# Fitting a nanobody to a bacterial four helix bundle protein

How do you hold on to a helical surface where charged side chains stand among small polar groups and aromatic rings? Each polar group you cover gives up water and needs a partner in return. That was the problem posed by our target, a bacterial four helix bundle protein.

Here was the target: MRILNDTITTKERWAKMPLVEQMANIGSEISRASHWRIKNNVEYSNNAVNRALELITFTIDSISVKLHLKKLTRVREAINDYFYGSNKFSSSDVLWQKYFDHFNYAARLMQTKI

And here was the starting nanobody: EVQLVESGGGVVQPGRSLRLSCAASGFHFSLYRMSWVRQAPGKGLEWIGDIYPDGYTHYNPSLKSLVTISRDDSTNTLYLQMNSLRAEDTAIYYCAKGGHGGGYYLDLWGKGTLVTVSS

Folding the sequences together gives this model.
């Protein structure tokens, strides 16, 4: 295992990724949460949801553009509402997949530019 | 020492299937998201898919019907099954480990194994 630099936290390492890669990783966790919920595995679903909420919080804490901040805060609220609340924003697994597909495509393009 | 070693590559005829292996050592394999990535000659890297510790898989949509990723945590081995191979599947295939602290980033890569699909 490569040893992480002791001066770089997990949050700081996350913040160094381009926003599109951050959002793609968050989207992967949301897809994983939906997968396990459909299979009635509440524990695995909650693990994935809580991970997505943690990651988007890291993104929110590190973002410097106010327009992005407002949008990201709303996304976090909608995730929490969908998985743990009453779904007052009328989200669905399909809508979440469509929202995050944009970031997945862009992130794959960035990975291919090595 | 942390290592990822791919194997199973070689020359195959179009239409055939091939299973690649990735042997992992030097880290707690069962705790990490693992990935397959490939690079065709003269092209950039193409993400194939991920597999999580809980068994969830996530694939590149363009490859989803052609590939299957699995893992065997008892032997620390990652697998890539590829079906109906075509000339454009000729590439170096890499396995990669997710990063420290929950797998946000691919931070360790193998040396790769070459697959050549000859028409």
């Amino acid at each position: 295992m490569r040893i992480l630099n002791d001066t770089i936290t997990t949050k700081e390492r996350w913040a160094k990724m381009p926003l599109v890669e951050q959002m793609a990783n968050i989207g992967s966790e949301i897809s994983r949460a939906s997968h396990w919920r459909i299979k009635n595995n509440v524990e695995y679903s909650n693990n994935a949801v809580n991970r997505a909420l943690e990651l988007i919080t890291f993104t929110i804490d590190s973002i410097s553009v106010k327009l992005h901040l407002k949008k990201l805060t709303r996304v976090r609220e909608a995730i929490n509402d969908y998985f743990y609340g009453s779904n007052k924003f009328s989200s669905s697994d399909v809508l979440w997949q469509k929202y995050f597909d944009h970031f997945n495509y862009a992130a794959r393009l960035m990975q291919t530019k090595i | 020492e942390v290592q990822l070693v791919e194997s199973g590559g070689g020359v195959v005829q179009p239409g055939r299937s091939l299973r690649l292996s990735c042997a992992a050592s030097g880290f707690h394999f069962s705790l990490y998201r693992m990935s397959w990535v490939r690079q065709a000659p003269g092209k950039g890297l193409e993400w194939i898919g991920d597999i999580y510790p809980d068994g969830y898989t996530h694939y590149n949509p363009s490859l989803k019907s052609l590939v299957t990723i699995s893992r065997d945590d008892s032997t620390n081995t990652l697998y890539l099954q590829m079906n109906s191979l075509r000339a454009e599947d000729t590439a170096i295939y890499y396995c990669a480990k997710g990063g420290h602290g929950g797998g946000y980033y691919l931070d360790l890569w193998g040396k790769g194994t070459l697959v050549t699909v000859s028409s």

All the structures and binding effects you will meet were computed, and none was measured. Numbering runs sequentially along each chain, without an antibody scheme. Each mutant was built on, and compared with, the best design so far, which I call the reference. Substituted residues always belong to the binder, and the residues they touch to the target.

## The CDR2 and CDR3 contacts

Let's begin with Y52R+D54N+H100E. In CDR2, Tyr52 lay against target Arg32, while Asp54 formed a salt bridge with that arginine, hydrogen-bonded to Trp36 and touched Tyr44. His100, in CDR3, had no regular partner. The modelled interaction became far weaker, with no reliable pose. Removing an acid and adding a positive charge beside Arg32 probably contributed.

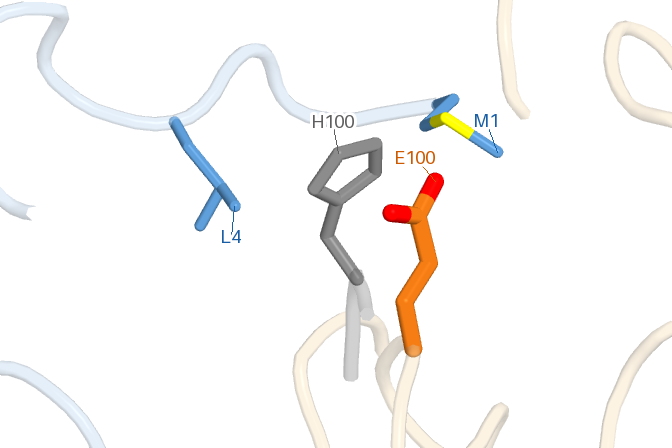
H100E is shown near target Met1 and Leu4, with the old side chain gray, the new one orange and target residues blue. Here and below, any dashes link polar atoms that lie close in one sampled model; a bond that most other predictions lack is treated as absent in the text.

Next, H58F+H100D replaced CDR2's His58, which hydrogen-bonded to target Ser28, and the idle His100. This weakened the modelled interaction. In a shifted pose, Phe58 met target Asn104 and Arg108, and Asp100 only grazed Leu4 and Arg13. Binder Arg33 lost its bond to Asn25 and sat near Arg108, where repulsion may have outweighed the new contacts.

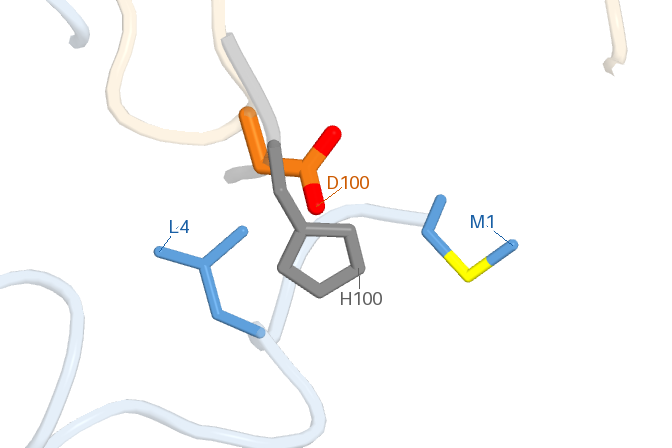
H100D appears beside target Met1 and Leu4.

Y52L+Y105R+D107Q changed the ring against target Arg32, along with CDR3's Tyr105, which rested on Met17, and Asp107, which paired with Arg13. The modelled interaction was much weaker, and the binder could not be placed with confidence. Trading an acid for a base near Arg13 could have hurt, as could losing either ring.

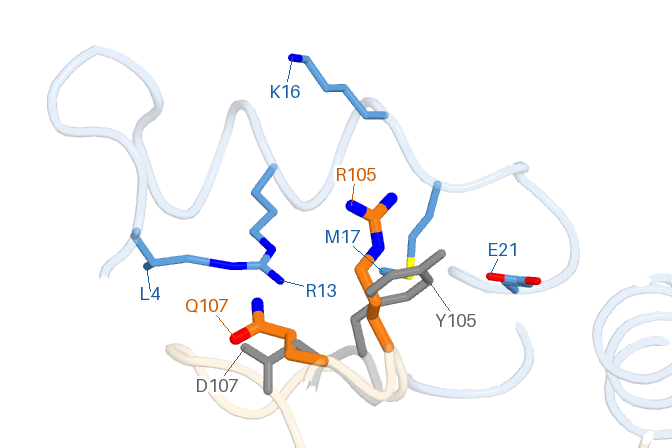
Y105R+D107Q is overlaid on the reference pose near target Arg13, Lys16, Met17 and Glu21.

Now take Y56Q+Y104T+D107S. CDR2's Tyr56 had covered target Ser31, Arg32, His35 and Trp36. CDR3's Tyr104 had touched Thr10 and hydrogen-bonded to Arg51, and Asp107 had paired with Arg13. The result was a far weaker modelled interaction. No dependable pose emerged, perhaps because these polar replacements supplied neither aromatic surface nor negative charge.

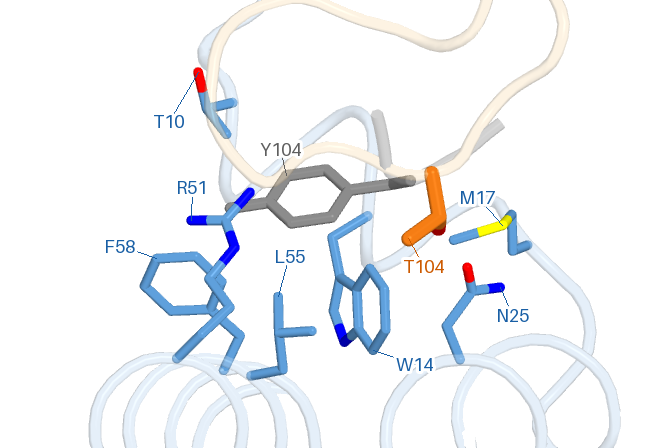
Y104T is overlaid on the reference pose among target Thr10, Trp14, Asn25 and Arg51.

Y52H+D54V altered just the ring and the acid that met target Arg32. The modelled interaction got weaker, and the pose was uncertain. Valine offered no substitute for the salt bridge or the hydrogen bond to Trp36, a likely cost, though the histidine may also have mattered.

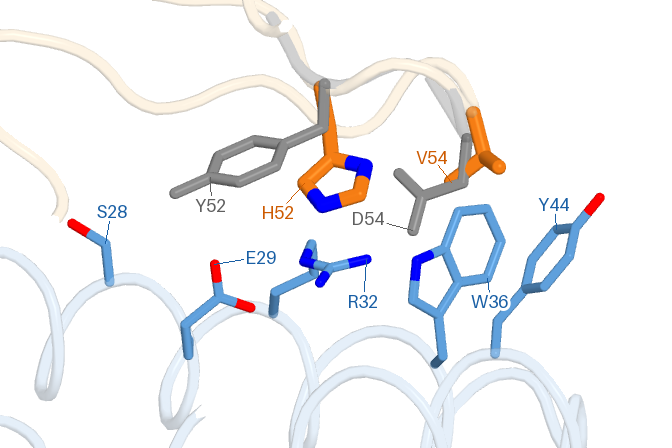
Y52H+D54V is overlaid on the reference pose by target Arg32, Trp36 and Tyr44.

## Around target Asn25 and Arg32

R33A+H100D shortened CDR1's Arg33, which hydrogen-bonded to target Asn25, and put an acid in place of the unpartnered His100. The modelled interaction became far stronger, and this mutant became the reference.

The pose shifted. Ala33 made no lasting contact, but Asp100 formed a salt bridge with target Arg13, a hydrogen bond to Thr10 and a backbone hydrogen bond with Arg51. Binder Gly103 now bonded to Asn25 through the backbone, and binder Tyr104 settled against Ala24. Remember that Asp100 had hardly reached the target in H58F+H100D, which kept Arg33. I would infer that removing a bulky positive residue let the acid engage this arginine-rich face, although neither substitution was tested alone.

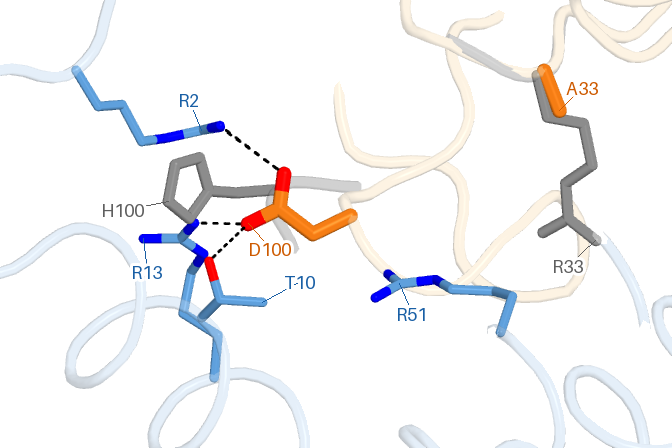
R33A+H100D is shown near target Thr10, Arg13 and Arg51, with the old binder laid onto the new pose.

On that background, Y52K+G102P replaced the ring beside target Arg32 and a CDR3 glycine that brushed Asn25. The modelled interaction weakened sharply, leaving no trustworthy pose. Lysine may have been repelled by Arg32, and proline may have restricted a bend the loop needed.

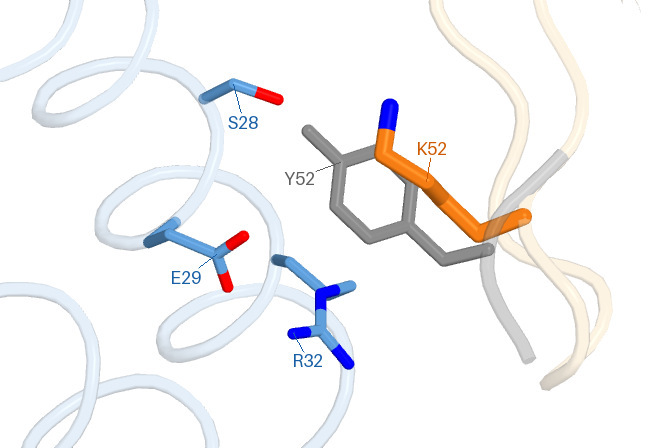
Y52K is drawn with target Ser28, Glu29 and Arg32.

D54E+Y104S lengthened the acid facing target Arg32 and Trp36, and removed the ring now lying across target Ala24, Asn25, Asn104, Ala107 and Arg108. A much weaker modelled interaction followed, without a clear placement. Serine was probably too small for that patch, though the longer acid could have added to the loss.

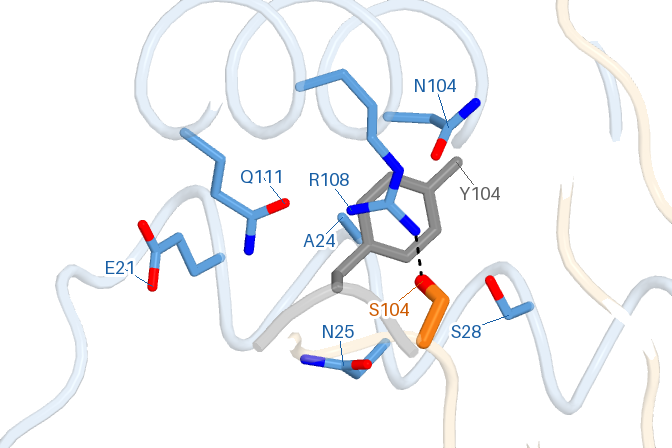
Y104S is seen among target Ala24, Asn25, Asn104 and Arg108.

Y56F+G101S took the hydroxyl from Tyr56, beside target Arg32 and His35, and enlarged CDR3's Gly101, which skimmed Trp14, Asn25, Arg51 and Leu55. The modelled interaction came out far weaker. Phe56 kept the ring's contacts and Ser101 found no steady partner, but the pose moved. Binder Asp100 exchanged its salt bridge to Arg13 for one to Arg51, losing its backbone bond there. Perhaps serine disturbed the loop, but the missing hydroxyl could not be excluded.

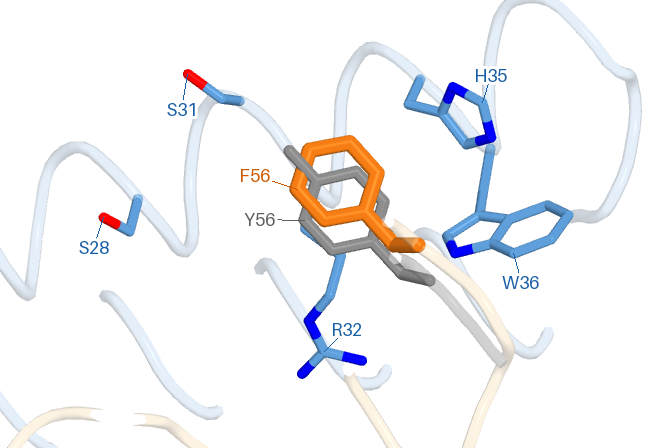
Y56F is shown against target Ser31, Arg32, His35 and Trp36.

## The Ser28 patch and the CDR3 turn

Consider H28T+H58F+G103A. CDR1's His28 touched target Met1, His58 by now only grazed Ser28 and Arg108, and Gly103 made its backbone bond to Asn25. The modelled interaction got stronger, and all three substitutions passed into the reference.

Phe58 lay against target Ser28, Ser31 and Arg32, Ala103 kept the backbone bond, and Thr28 had no regular contact. Binder Asp54 and Tyr56 gave up some packing. The phenyl ring may have filled its patch better, or alanine may have steadied the loop, but their effects could not be separated.

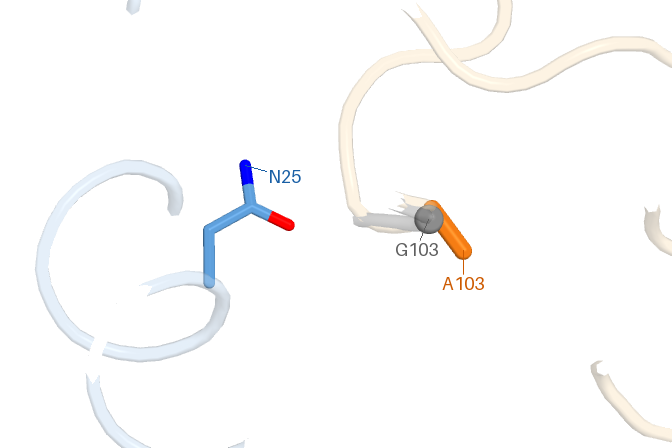
G103A appears beside target Asn25.

F58L+G101L+A103P changed that ring on the Ser28 patch, the glycine skimming target Trp14, and the alanine bonded to Asn25. This made the modelled interaction much weaker. Leu101 reached target Thr10, Arg13, Trp14 and Met17, but binder Asp100 and Tyr105 lost their packing on Thr10 and Met17, respectively. Leu58 scarcely met Ser28, and Pro103, lacking an amide hydrogen, lost the backbone bond. The added bulk apparently displaced useful contacts.

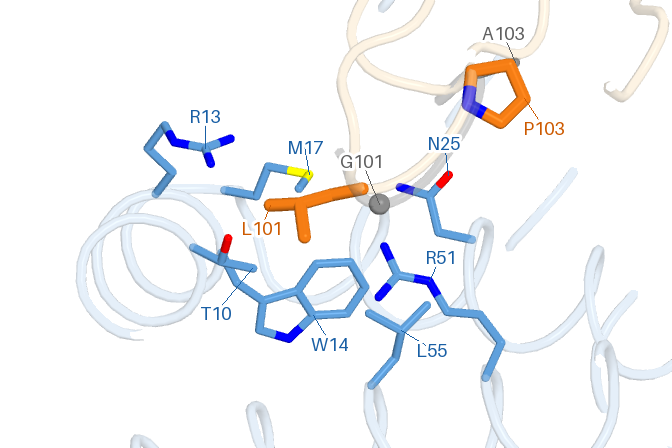
G101L+A103P is drawn with target Thr10, Arg13, Trp14, Met17 and Asn25.

D54E+D100Y replaced the acids paired with target Arg32 and Arg13, respectively. The modelled interaction weakened. Binder Glu54 retained aspartate's contacts, while Tyr100 touched target Thr10, Leu55 and Phe58 and hydrogen-bonded to the target's own Glu54. Those gains probably failed to repay the lost salt bridge to Arg13.

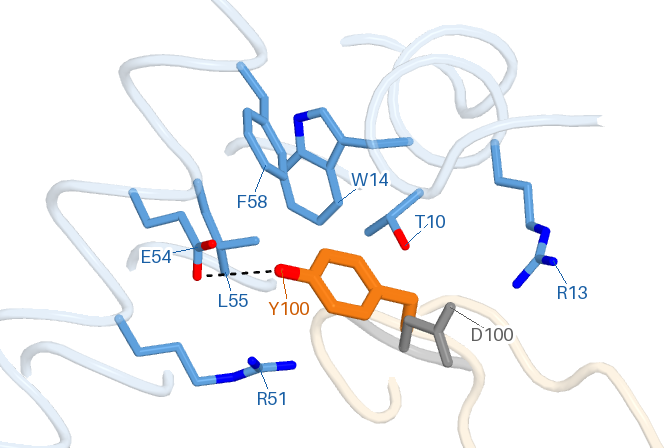
D100Y is shown among target Thr10, Arg13, Glu54, Leu55 and Phe58.

In F27L+F58Y+G102K, CDR1's Phe27 had no steady partner, Phe58 covered the Ser28 patch, and Gly102 brushed target Asn25. The modelled interaction turned far weaker. In a shifted pose, Tyr58 touched only Ser28, and binder Ala103 lost its bond to Asn25. Lys102 paired with target Glu29 but also pressed against Arg51, so repulsion plausibly offset its salt bridge.

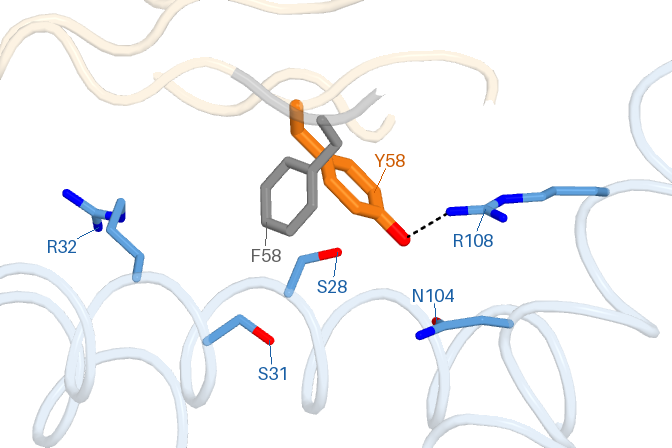
F58Y is seen with target Ser28, Ser31 and Arg32.

## The aromatic contacts and the CDR1 edge

Y32I+Y104T changed an unengaged CDR1 tyrosine and the ring spanning target Ala24, Asn25, Asn104, Ala107 and Arg108. The modelled interaction was greatly weakened. As the pose shifted, Ile32 reached Thr7, and Thr104 hydrogen-bonded to Asn25 and Gln111 but no longer covered target Asn104 or Ala107. Extra hydrogen bonds seemed a poor exchange for a broad ring.

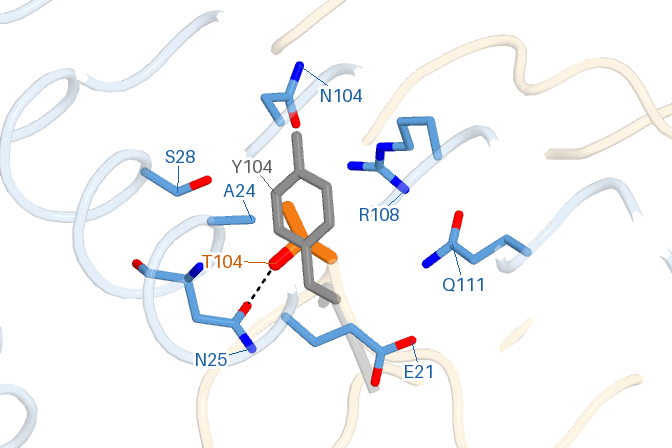
Y104T is drawn among target Ala24, Asn25, Arg108 and Gln111.

D100E+Y104W enlarged both the acid at target Arg13 and that same ring. We got a weaker modelled interaction. Yet Glu100 kept the salt bridge, and Trp104 kept the packing while adding hydrogen bonds, including ones to Ser28 and the Ala24 backbone. The contacts did not explain this result.

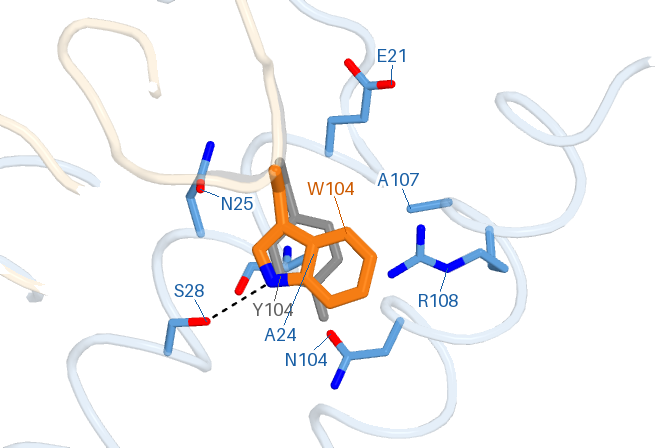
Y104W is shown with target Ala24, Asn25, Ser28 and Arg108.

Y32F+Y104F removed the hydroxyls from the unengaged Tyr32 and from Tyr104, on the patch around target Ala24. The modelled interaction stayed about the same, and the reference was kept. Phe32 remained free and Phe104 covered the same residues as tyrosine, suggesting that the ring mattered more than its hydroxyl.

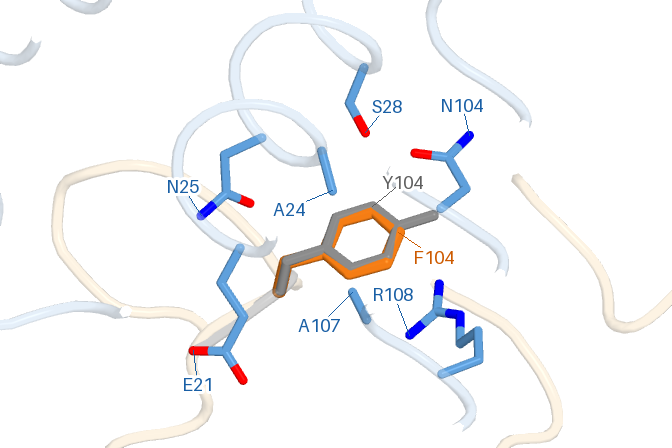
Y104F appears against target Ala24, Asn25, Asn104, Ala107 and Arg108.

L31T+K97W replaced Leu31 in CDR1 and Lys97 at the base of CDR3, neither in steady contact with the target. The modelled interaction became much weaker. The binder adopted a different pose, with Thr31 making a backbone hydrogen bond to target His35 and Trp97 finding no partner. The cause may have been indirect, through altered loop shape.

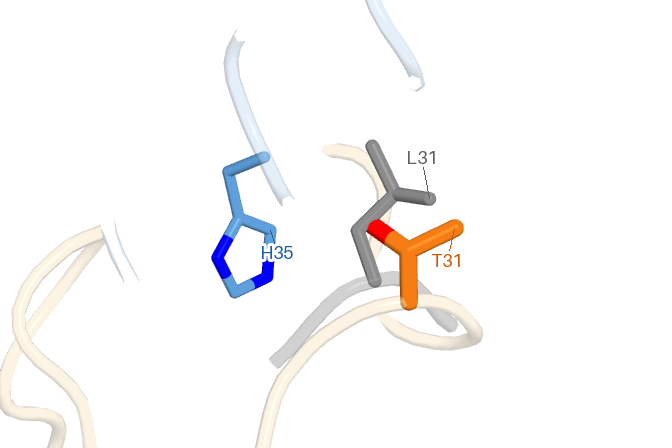
L31T is shown by target His35, with the old binder laid onto the new pose.

Y56D+F58L replaced the CDR2 rings, Tyr56 on target Arg32 and His35, and Phe58 on Ser28, Ser31 and Arg32. The modelled interaction was far weaker, with no convincing pose. Even beside an arginine, an added acid apparently could not make up for lost aromatic packing.

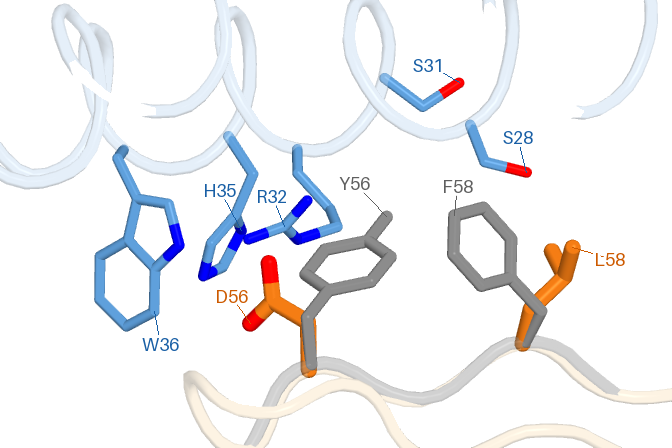
Y56D+F58L is overlaid on the reference pose near target Ser28, Ser31, Arg32 and His35.

## The whole interface

The best design overall carried H28T+R33A+H58F+H100D+G103A, and its modelled interaction was far stronger than that of the start, with a confidently predicted interface.

Its sequence was: EVQLVESGGGVVQPGRSLRLSCAASGFTFSLYAMSWVRQAPGKGLEWIGDIYPDGYTFYNPSLKSLVTISRDDSTNTLYLQMNSLRAEDTAIYYCAKGGDGGAYYLDLWGKGTLVTVSS

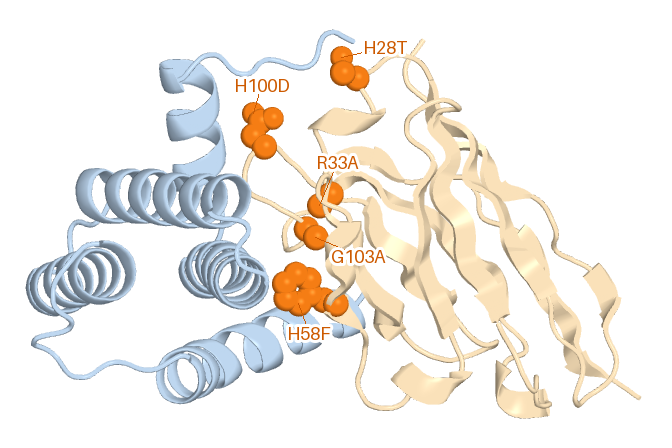
The final complex shows the target in pale blue and the binder in pale orange, with side chains that differ from the start as orange spheres.

So what did this target want? The predictions favored aspartates facing its arginines: binder Asp100 at Arg13, Asp54 at Arg32 and Asp50 at Arg108. They favored rings against its helices, with binder Tyr52, Tyr56 and Phe58 around Arg32, and tyrosine or phenylalanine at binder position 104. Binder Tyr105 on Met17, and framework Leu45 and Trp47 on Ile114 and Arg108, completed the packing.

They also favored a small residue at binder position 33 and a compact Gly101, Gly102, Ala103 turn, with its backbone bonded to target Asn25. Because substitutions came in groups, the warnings remain inferences: avoid positive charges near the target's arginines, bulk or proline in that turn, and trading aromatic rings for small polar side chains.